# An antibody Fv against a HigA2-like helix-turn-helix protein

The target is a HigA2-like helix-turn-helix domain-containing protein from Cyanophyceae, possibly one domain of a longer chain. Its site is mostly helical, mixing acidic and amide side chains with hydrophobic patches.

Target sequence: MLDYTIISGNIFQDLGFANAEEKLAKVKLASVIADILEQQQITHQEAGEVLDLEVEKVNNLINGILKEFTIENLLSYLIKLGQNVEY

Starting antibody Fv: VH: EVQLVQSGAEVKKPGASVKVSCKASGYTSLILYIHWVRQAPGQGLEWIGGINPFSGNTYYRRKFQGRVTMTADTSTSTVYMELSSLRSEDTAVYYCARKSPTPEASYGMLDYWGQGTLVTVSS VL: DVQVTQSPSSLSASVGDRVTITCRSSQSGSGLFGIDLLSWYLHKPGKAPQLLIYDASTRASGVPDRFSGSGSGTDFTLTISSLQPEDFATYYCLQKSIPSLTFGQGTKVEIK

Modelled complex:
Amino acid sequence: MLDYTIISGNIFQDLGFANAEEKLAKVKLASVIADILEQQQITHQEAGEVLDLEVEKVNNLINGILKEFTIENLLSYLIKLGQNVEY
Amino acid sequence: EVQLVQSGAEVKKPGASVKVSCKASGYTSLILYIHWVRQAPGQGLEWIGGINPFSGNTYYRRKFQGRVTMTADTSTSTVYMELSSLRSEDTAVYYCARKSPTPEASYGMLDYWGQGTLVTVSS
Amino acid sequence: DVQVTQSPSSLSASVGDRVTITCRSSQSGSGLFGIDLLSWYLHKPGKAPQLLIYDASTRASGVPDRFSGSGSGTDFTLTISSLQPEDFATYYCLQKSIPSLTFGQGTKVEIK
Repeated sequence: MLDYTIISGNIFQDLGFANAEEKLAKVKLASVIADILEQQQITHQEAGEVLDLEVEKVNNLINGILKEFTIENLLSYLIKLGQNVEY
Repeated sequence: EVQLVQSGAEVKKPGASVKVSCKASGYTSLILYIHWVRQAPGQGLEWIGGINPFSGNTYYRRKFQGRVTMTADTSTSTVYMELSSLRSEDTAVYYCARKSPTPEASYGMLDYWGQGTLVTVSS
Repeated sequence: DVQVTQSPSSLSASVGDRVTITCRSSQSGSGLFGIDLLSWYLHKPGKAPQLLIYDASTRASGVPDRFSGSGSGTDFTLTISSLQPEDFATYYCLQKSIPSLTFGQGTKVEIK
């Protein structure tokens, strides 16, 4: 049904879905990743190299298509981006 | 398909403010930055600024800093651009735009555009 | 502030002509590993701009092969190998160089 959404309420909870908080947390983390890529001028291809991901998977991440990502994945990506974007 | 639908044309007097809306349909992509671009009559395209609609983070072209405010309402999937202290040279068509959700997209490209909103500033 | 200048500002051409438009910026704008963040757009009155080329030389999906981009650093070129009737429009380059995105002033391509 809904993989995720950007809403002012938690529509997943409104619909009774048990994992609503997890989906919201993933979207928040993906949004932080998107801010980093935008502010540091990192392309999807460059992000794929830094994160060891195919560019298609980076695009999924940035477009909020997050079903194949865990919260642990997303947190690890933030760490990798912090280590590489300071050069 | 993702579409960006903007609010209708506006006529304003000098010194007023205008707030243009840009609503995204197809909710799956609102964590990418939405950018605002304008074109005044007889002029080229001019970037105004951008917003991450989920985080609310913004950055603006220096020329507009202090006069522009971009905001987002995630409950309605809508971003707004407000321009204050309007002058006649602010008469323009204002576009919202964002990059495609395709795998080849880069942050430097804008390939989805709203239909444009004409703002006329006249005495 | 980044300055982006296109040449020429306008041109007249016939269907079938080869058209070349240049874009020069006052500083380079590149990604982390040197990818040039320059894109080209086509704009017709009453319509939203249309993306043609991104990352300096990559053709956007659905864009005909007659459009190509080249260049690097601060100097870029859009080439239309054989102008078609639908190509009469104004063309813009856009460079991303944080904290800004900067359009060139545009090149109007008119029918001769």

Numbering runs sequentially along each chain, without an antibody numbering scheme. All structures, and all judgments of whether binding rises, falls or holds, are computed rather than measured. Each design is made from the best one so far, called the template, and compared with it.

## The CDR-H1, CDR-H2 and CDR-L1 contacts

How do heavy-chain I31H and F54Q look for binding? Poor: predicted binding deteriorates. In the template, heavy-chain I31 rests against target A30, S31, I62 and G64, while heavy-chain F54 covers target L24, V27, K28 and S31. The variant cannot be placed reliably, but more polar side chains plausibly suit these largely nonpolar patches less well.

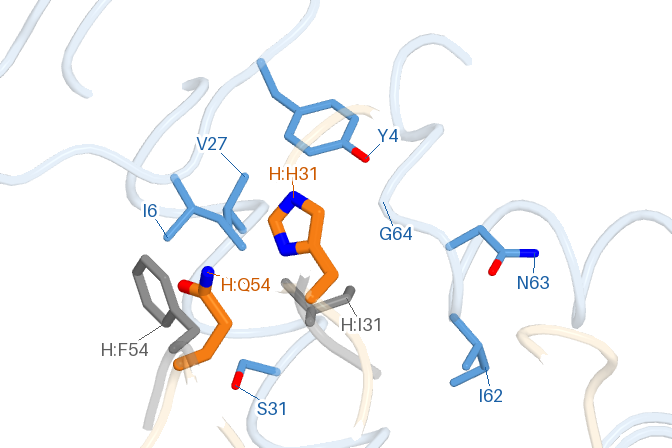
Heavy-chain I31H and F54Q overlaid on the template's pose near target V27, S31 and I62, with old side chains gray, new ones orange and target residues blue. These views use one predicted model apiece and draw its polar contacts as dashes; some don't hold up in repeat predictions, and the text doesn't count them.

Were the binder to carry heavy-chain Y33H and light-chain F33R, how would it fare? Likely far worse than the template. The tyrosine hydrogen-bonds to target D35 and Q39, and the phenylalanine lies against target E46, E49 and V50. No dependable pose emerges. Histidine may be too short, or arginine a poor substitute for a ring despite the nearby acids.

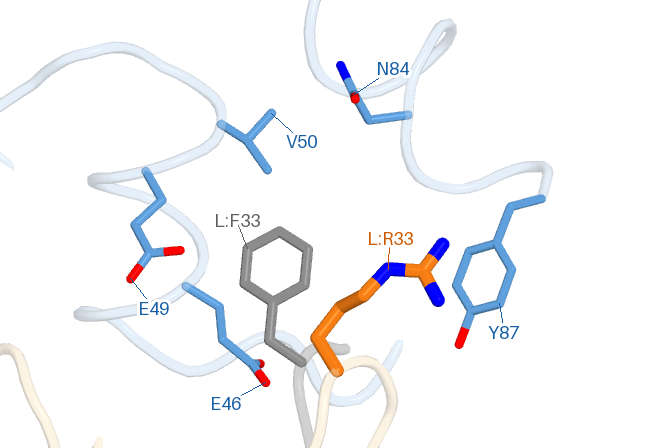
Light-chain F33R overlaid on the template's pose near target E46, E49 and V50.

True or false: heavy-chain I31L and N52Q change binding very little. False; predicted binding improves, and this becomes the template. Leucine keeps the contacts with target A30, S31 and I62, dropping G64. Glutamine, one carbon longer than asparagine, still hydrogen-bonds to target D35 and the S31 backbone. Elsewhere, heavy-chain Y59 gains contact with target Q39, while heavy-chain S55 loses its bond to target D35. The benefit may lie in a resettled interface, and neither mutation can claim it alone.

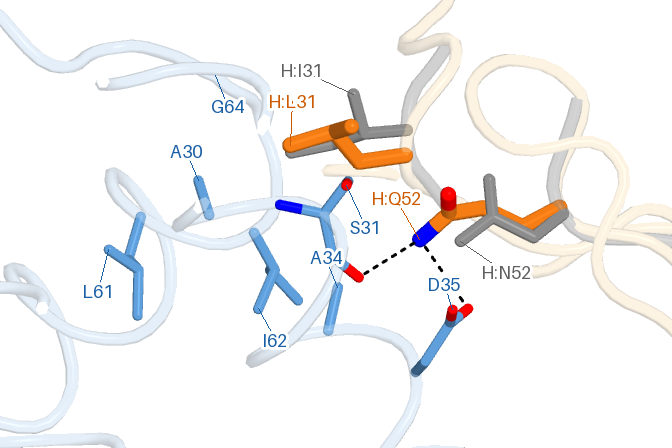
Heavy-chain I31L and N52Q with target A30, S31, D35 and I62.

How would heavy-chain S55N with light-chain G31K and L32Y change the interaction? It is predicted to weaken greatly. Heavy-chain S55 only grazes target D35, as light-chain G31 does target E46. Light-chain L32 holds that glutamate through packing and a backbone hydrogen bond. All the replacements are larger, so crowding is possible, but the variant's position is too uncertain to tell.

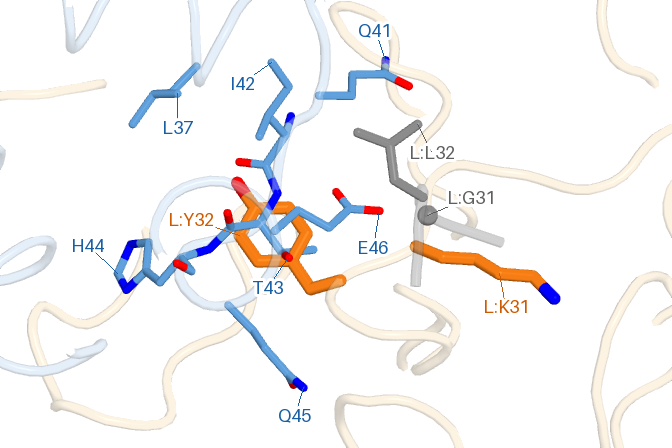
Light-chain G31K and L32Y overlaid on the template's pose near target Q41, I42 and E46.

## Target D35 and E38 and their surroundings

Would heavy-chain T28V, Y59P and P103R be expected to raise or lower binding? Lower it, most likely by a lot. Heavy-chain T28 has no steady contact, but Y59 hydrogen-bonds to target E38, and heavy-chain P103 touches target N59. The new contacts are unresolved. Proline cannot supply the tyrosine's hydrogen bond, and adding or removing a proline may reshape either loop.

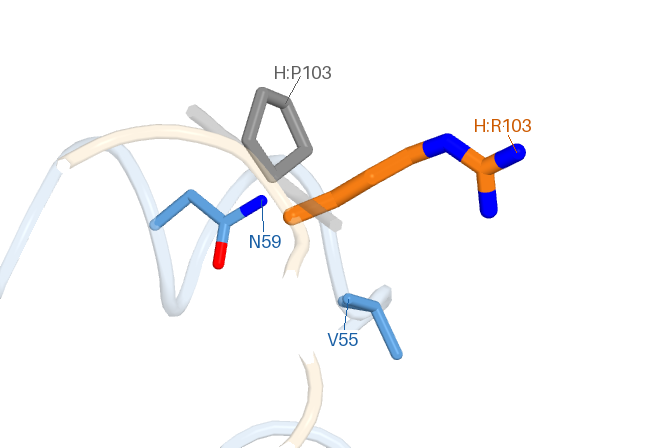
Heavy-chain P103R beside target V55 and N59.

How do heavy-chain Y33R and Y59F with light-chain S97H look? Very poor: modelled binding falls steeply, with no trustworthy pose. The template's tyrosines hydrogen-bond to target D35, E38 and Q39 between them, and the serine backbone bonds to target Q41. Losing both hydroxyls is a plausible cause, and a positive charge near the acids does not rescue this combination.

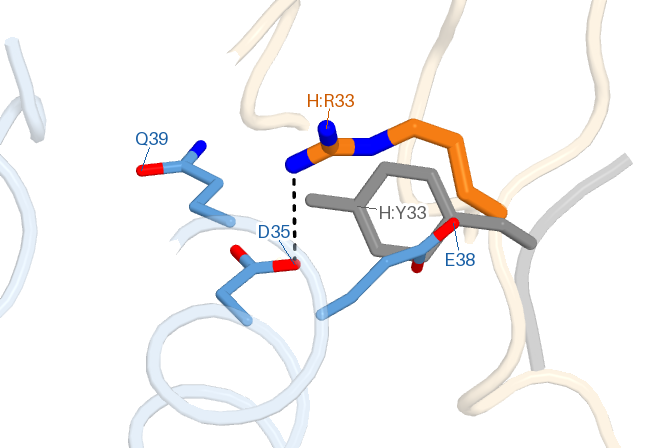
Heavy-chain Y33R with target D35, E38 and Q39.

Were the binder to carry heavy-chain Y27F, L32S and Q52M, how would it compare with the template? Likely much worse. The tyrosine only brushes target I65, the leucine sits against target I62, and the glutamine bonds to target S31 and D35. Without a reliable structure, chemistry suggests two costs: serine offers little hydrophobic surface, and methionine lacks the hydrogen-bonding amide.

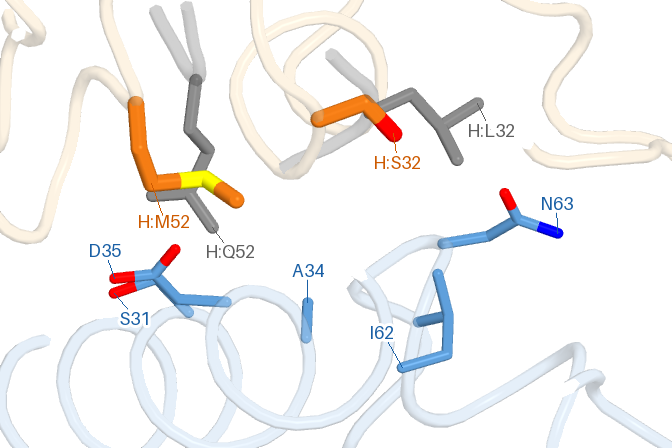
Heavy-chain Q52M and L32S near target S31, D35 and I62.

True or false: heavy-chain Y27G alone makes little difference. False; computed binding deteriorates sharply, and the pose becomes uncertain. The tyrosine's glancing contact with target I65 does not explain this. Its ring may support CDR-H1, which glycine would leave more flexible.

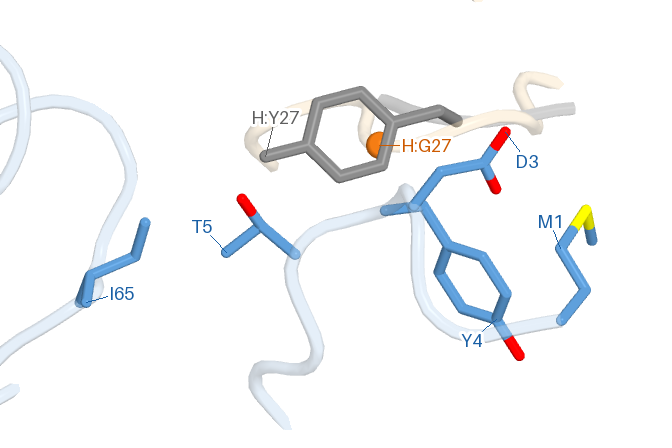
Heavy-chain Y27G with target Y4, T5 and I65.

What would heavy-chain Y107L and light-chain L32W do to the interaction? They would weaken it markedly, by prediction. The template's tyrosine leans on target E38 and Q41, and its leucine on target E46. Neither replacement can be located with confidence, so lost aromatic packing and excess bulk in CDR-L1 both remain possible causes.

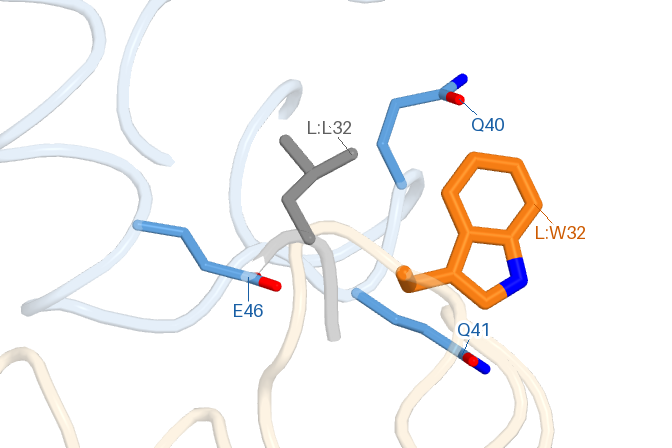
Light-chain L32W overlaid on the template's pose near target Q40, Q41 and E46.

Should we expect heavy-chain Y33F to raise or lower binding? Lower it, most likely, and severely. The tyrosine packs against target D35 and E38 and hydrogen-bonds to D35 and Q39. Phenylalanine keeps the ring, yet yields no convincing pose. Since only the hydroxyl is removed, its hydrogen bonding appears to be important.

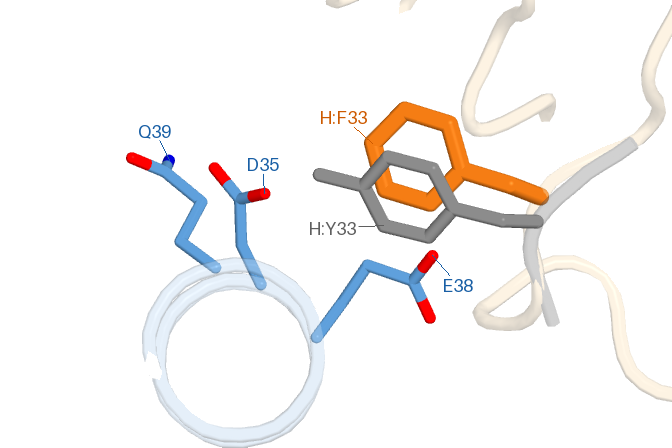
Heavy-chain Y33F beside target D35, E38 and Q39.

How do heavy-chain P101L and Y107W look for binding? Poor, with a large predicted loss. The proline's backbone bonds to target N59 and N63, while the tyrosine meets target E38 and Q41. Leucine may loosen CDR-H3, or tryptophan may overfill its space; no reliable pose separates these ideas.

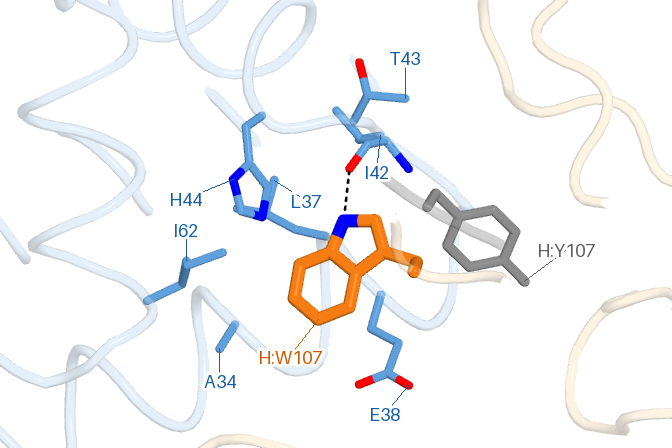
Heavy-chain Y107W among target L37, E38, I42 and H44.

With heavy-chain T58N and Y59N plus light-chain L32Y, how would the binder fare? Likely far worse than the template. Light-chain Y32 keeps the contacts with target E46 and adds packing against I42 and V50. However, heavy-chain N58 makes no steady contact where threonine grazed target Q39, and heavy-chain N59 gives up the tyrosine's hold on target E38. Heavy-chain H35 also loses its bond to that glutamate. The losses there may outweigh the added packing.

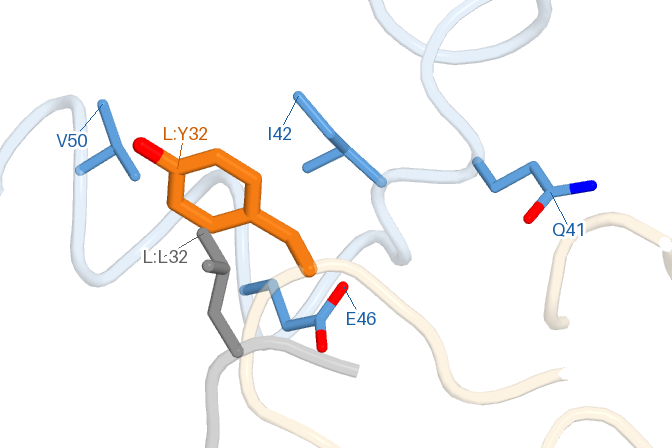
Light-chain L32Y with target Q41, I42, E46 and V50.

## Target Q41 to E46 and the neighboring helix

True or false: light-chain G31S leaves binding much as it is. False; modelled binding improves, and the mutation is carried forward. Where glycine hardly reaches target E46, serine hydrogen-bonds to it, plausibly because a small hydroxyl donor suits the carboxylate without crowding it. Among other shifts, the backbone of light-chain S30 gains a bond to target Q41. Heavy-chain H35 loses its bond to target E38 here too, so that bond seems dispensable.

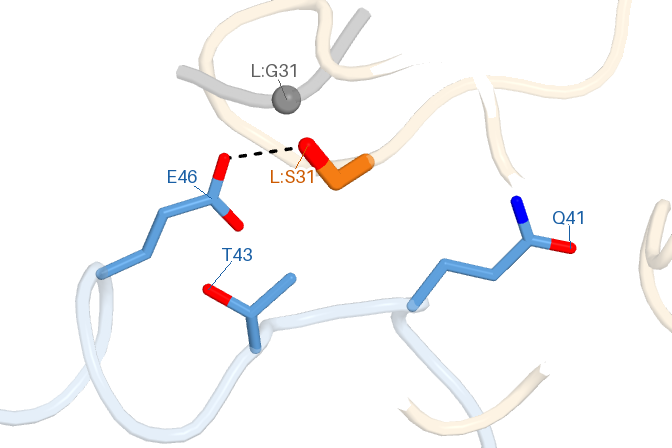
Light-chain G31S near target Q41, T43 and E46.

How would heavy-chain K99N and Y107P with light-chain S30K change the interaction? They are predicted to strengthen it, giving a new template. Heavy-chain N99 loses the lysine's bond to target H44, which the backbone of heavy-chain T102 now engages. Heavy-chain P107 nestles against target Q41, I42 and T43, leaving the tyrosine's contacts with target L37, E38 and H44. Light-chain K30 preserves the backbone bond to target Q41. Proline may set CDR-H3 in a favorable shape, though its contribution is not isolated.

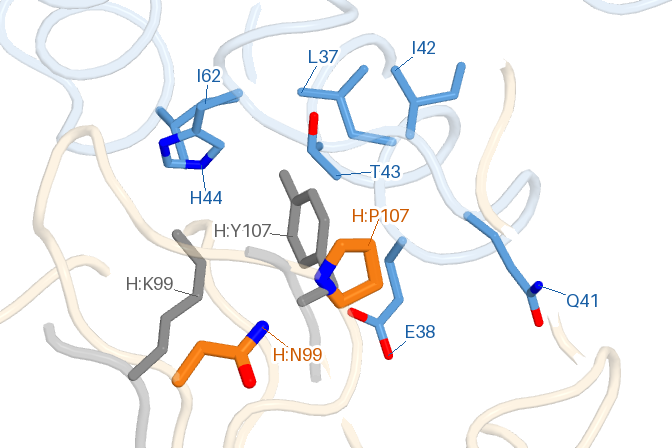
Heavy-chain Y107P and K99N with target E38, Q41, I42, T43 and H44.

Relative to this template, would heavy-chain L31I and Q52N with light-chain S97L raise or lower binding? Lower it substantially, the prediction says. The heavy-chain mutations restore the starting residues, with isoleucine still against target A30, S31 and I62, and asparagine bonding to target S31 and D35. Light-chain L97 loses the serine's backbone bond to target Q41. Either that loss or the reversal of a previously favorable pair could contribute.

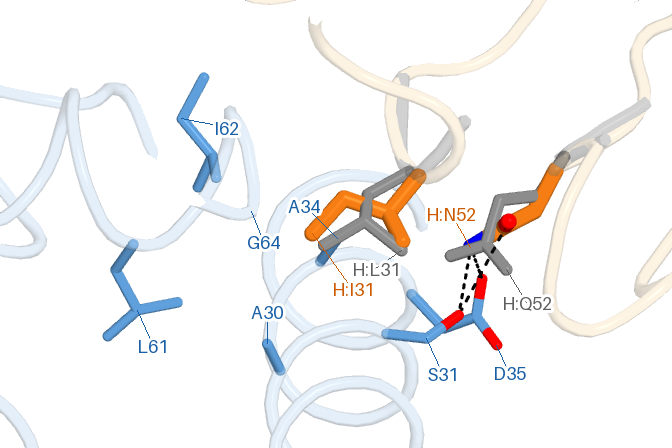
Heavy-chain L31I and Q52N near target A30, S31, A34, D35 and I62.

## The whole interface

The best design carries heavy-chain I31L, N52Q, K99N and Y107P with light-chain S30K and G31S. Its predicted binding is far better than the start's, and its interface is confidently modelled.

Final sequence: VH: EVQLVQSGAEVKKPGASVKVSCKASGYTSLLLYIHWVRQAPGQGLEWIGGIQPFSGNTYYRRKFQGRVTMTADTSTSTVYMELSSLRSEDTAVYYCARNSPTPEASPGMLDYWGQGTLVTVSS VL: DVQVTQSPSSLSASVGDRVTITCRSSQSGKSLFGIDLLSWYLHKPGKAPQLLIYDASTRASGVPDRFSGSGSGTDFTLTISSLQPEDFATYYCLQKSIPSLTFGQGTKVEIK

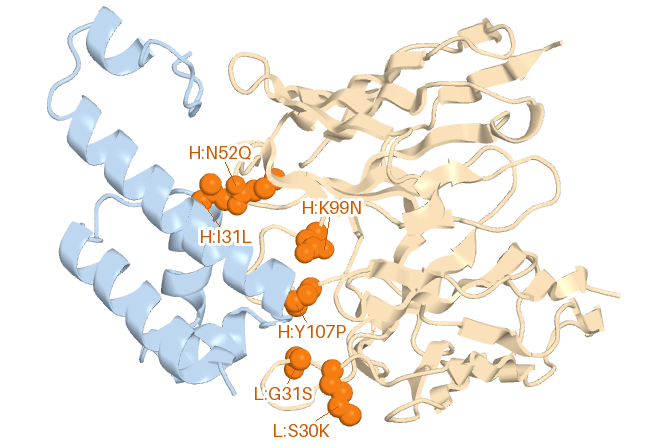
The final complex, with the target pale blue, the binder pale orange and side chains that differ from the start as orange spheres.

The predictions favor neutral hydrogen-bond donors facing the target's acids: heavy-chain Y33 and Q52 at target D35, heavy-chain Y59 at target E38, and light-chain S31 at target E46. Single mutations support the hydroxyls of heavy-chain Y33 and light-chain S31 most directly.

Around these, the favored designs keep hydrophobic side chains: heavy-chain L31 and L32 on target I62, heavy-chain F54 on target V27 and K28, and light-chain L32 and F33 along target E46. The target's Q41 to T43 loop takes a compact proline at heavy-chain 107 and backbone bonds from light-chain 30, 32, 97 and 98. These preferences are less certain, resting on combined mutations or on contacts alone.

The predictions argue against removing the hydroxyl of heavy-chain Y33 or putting glycine at heavy-chain 27, even though that tyrosine scarcely meets the target. More tentatively, they disfavor polar residues on the hydrophobic patches, replacements for heavy-chain Y59, and large aromatic rings at light-chain 32.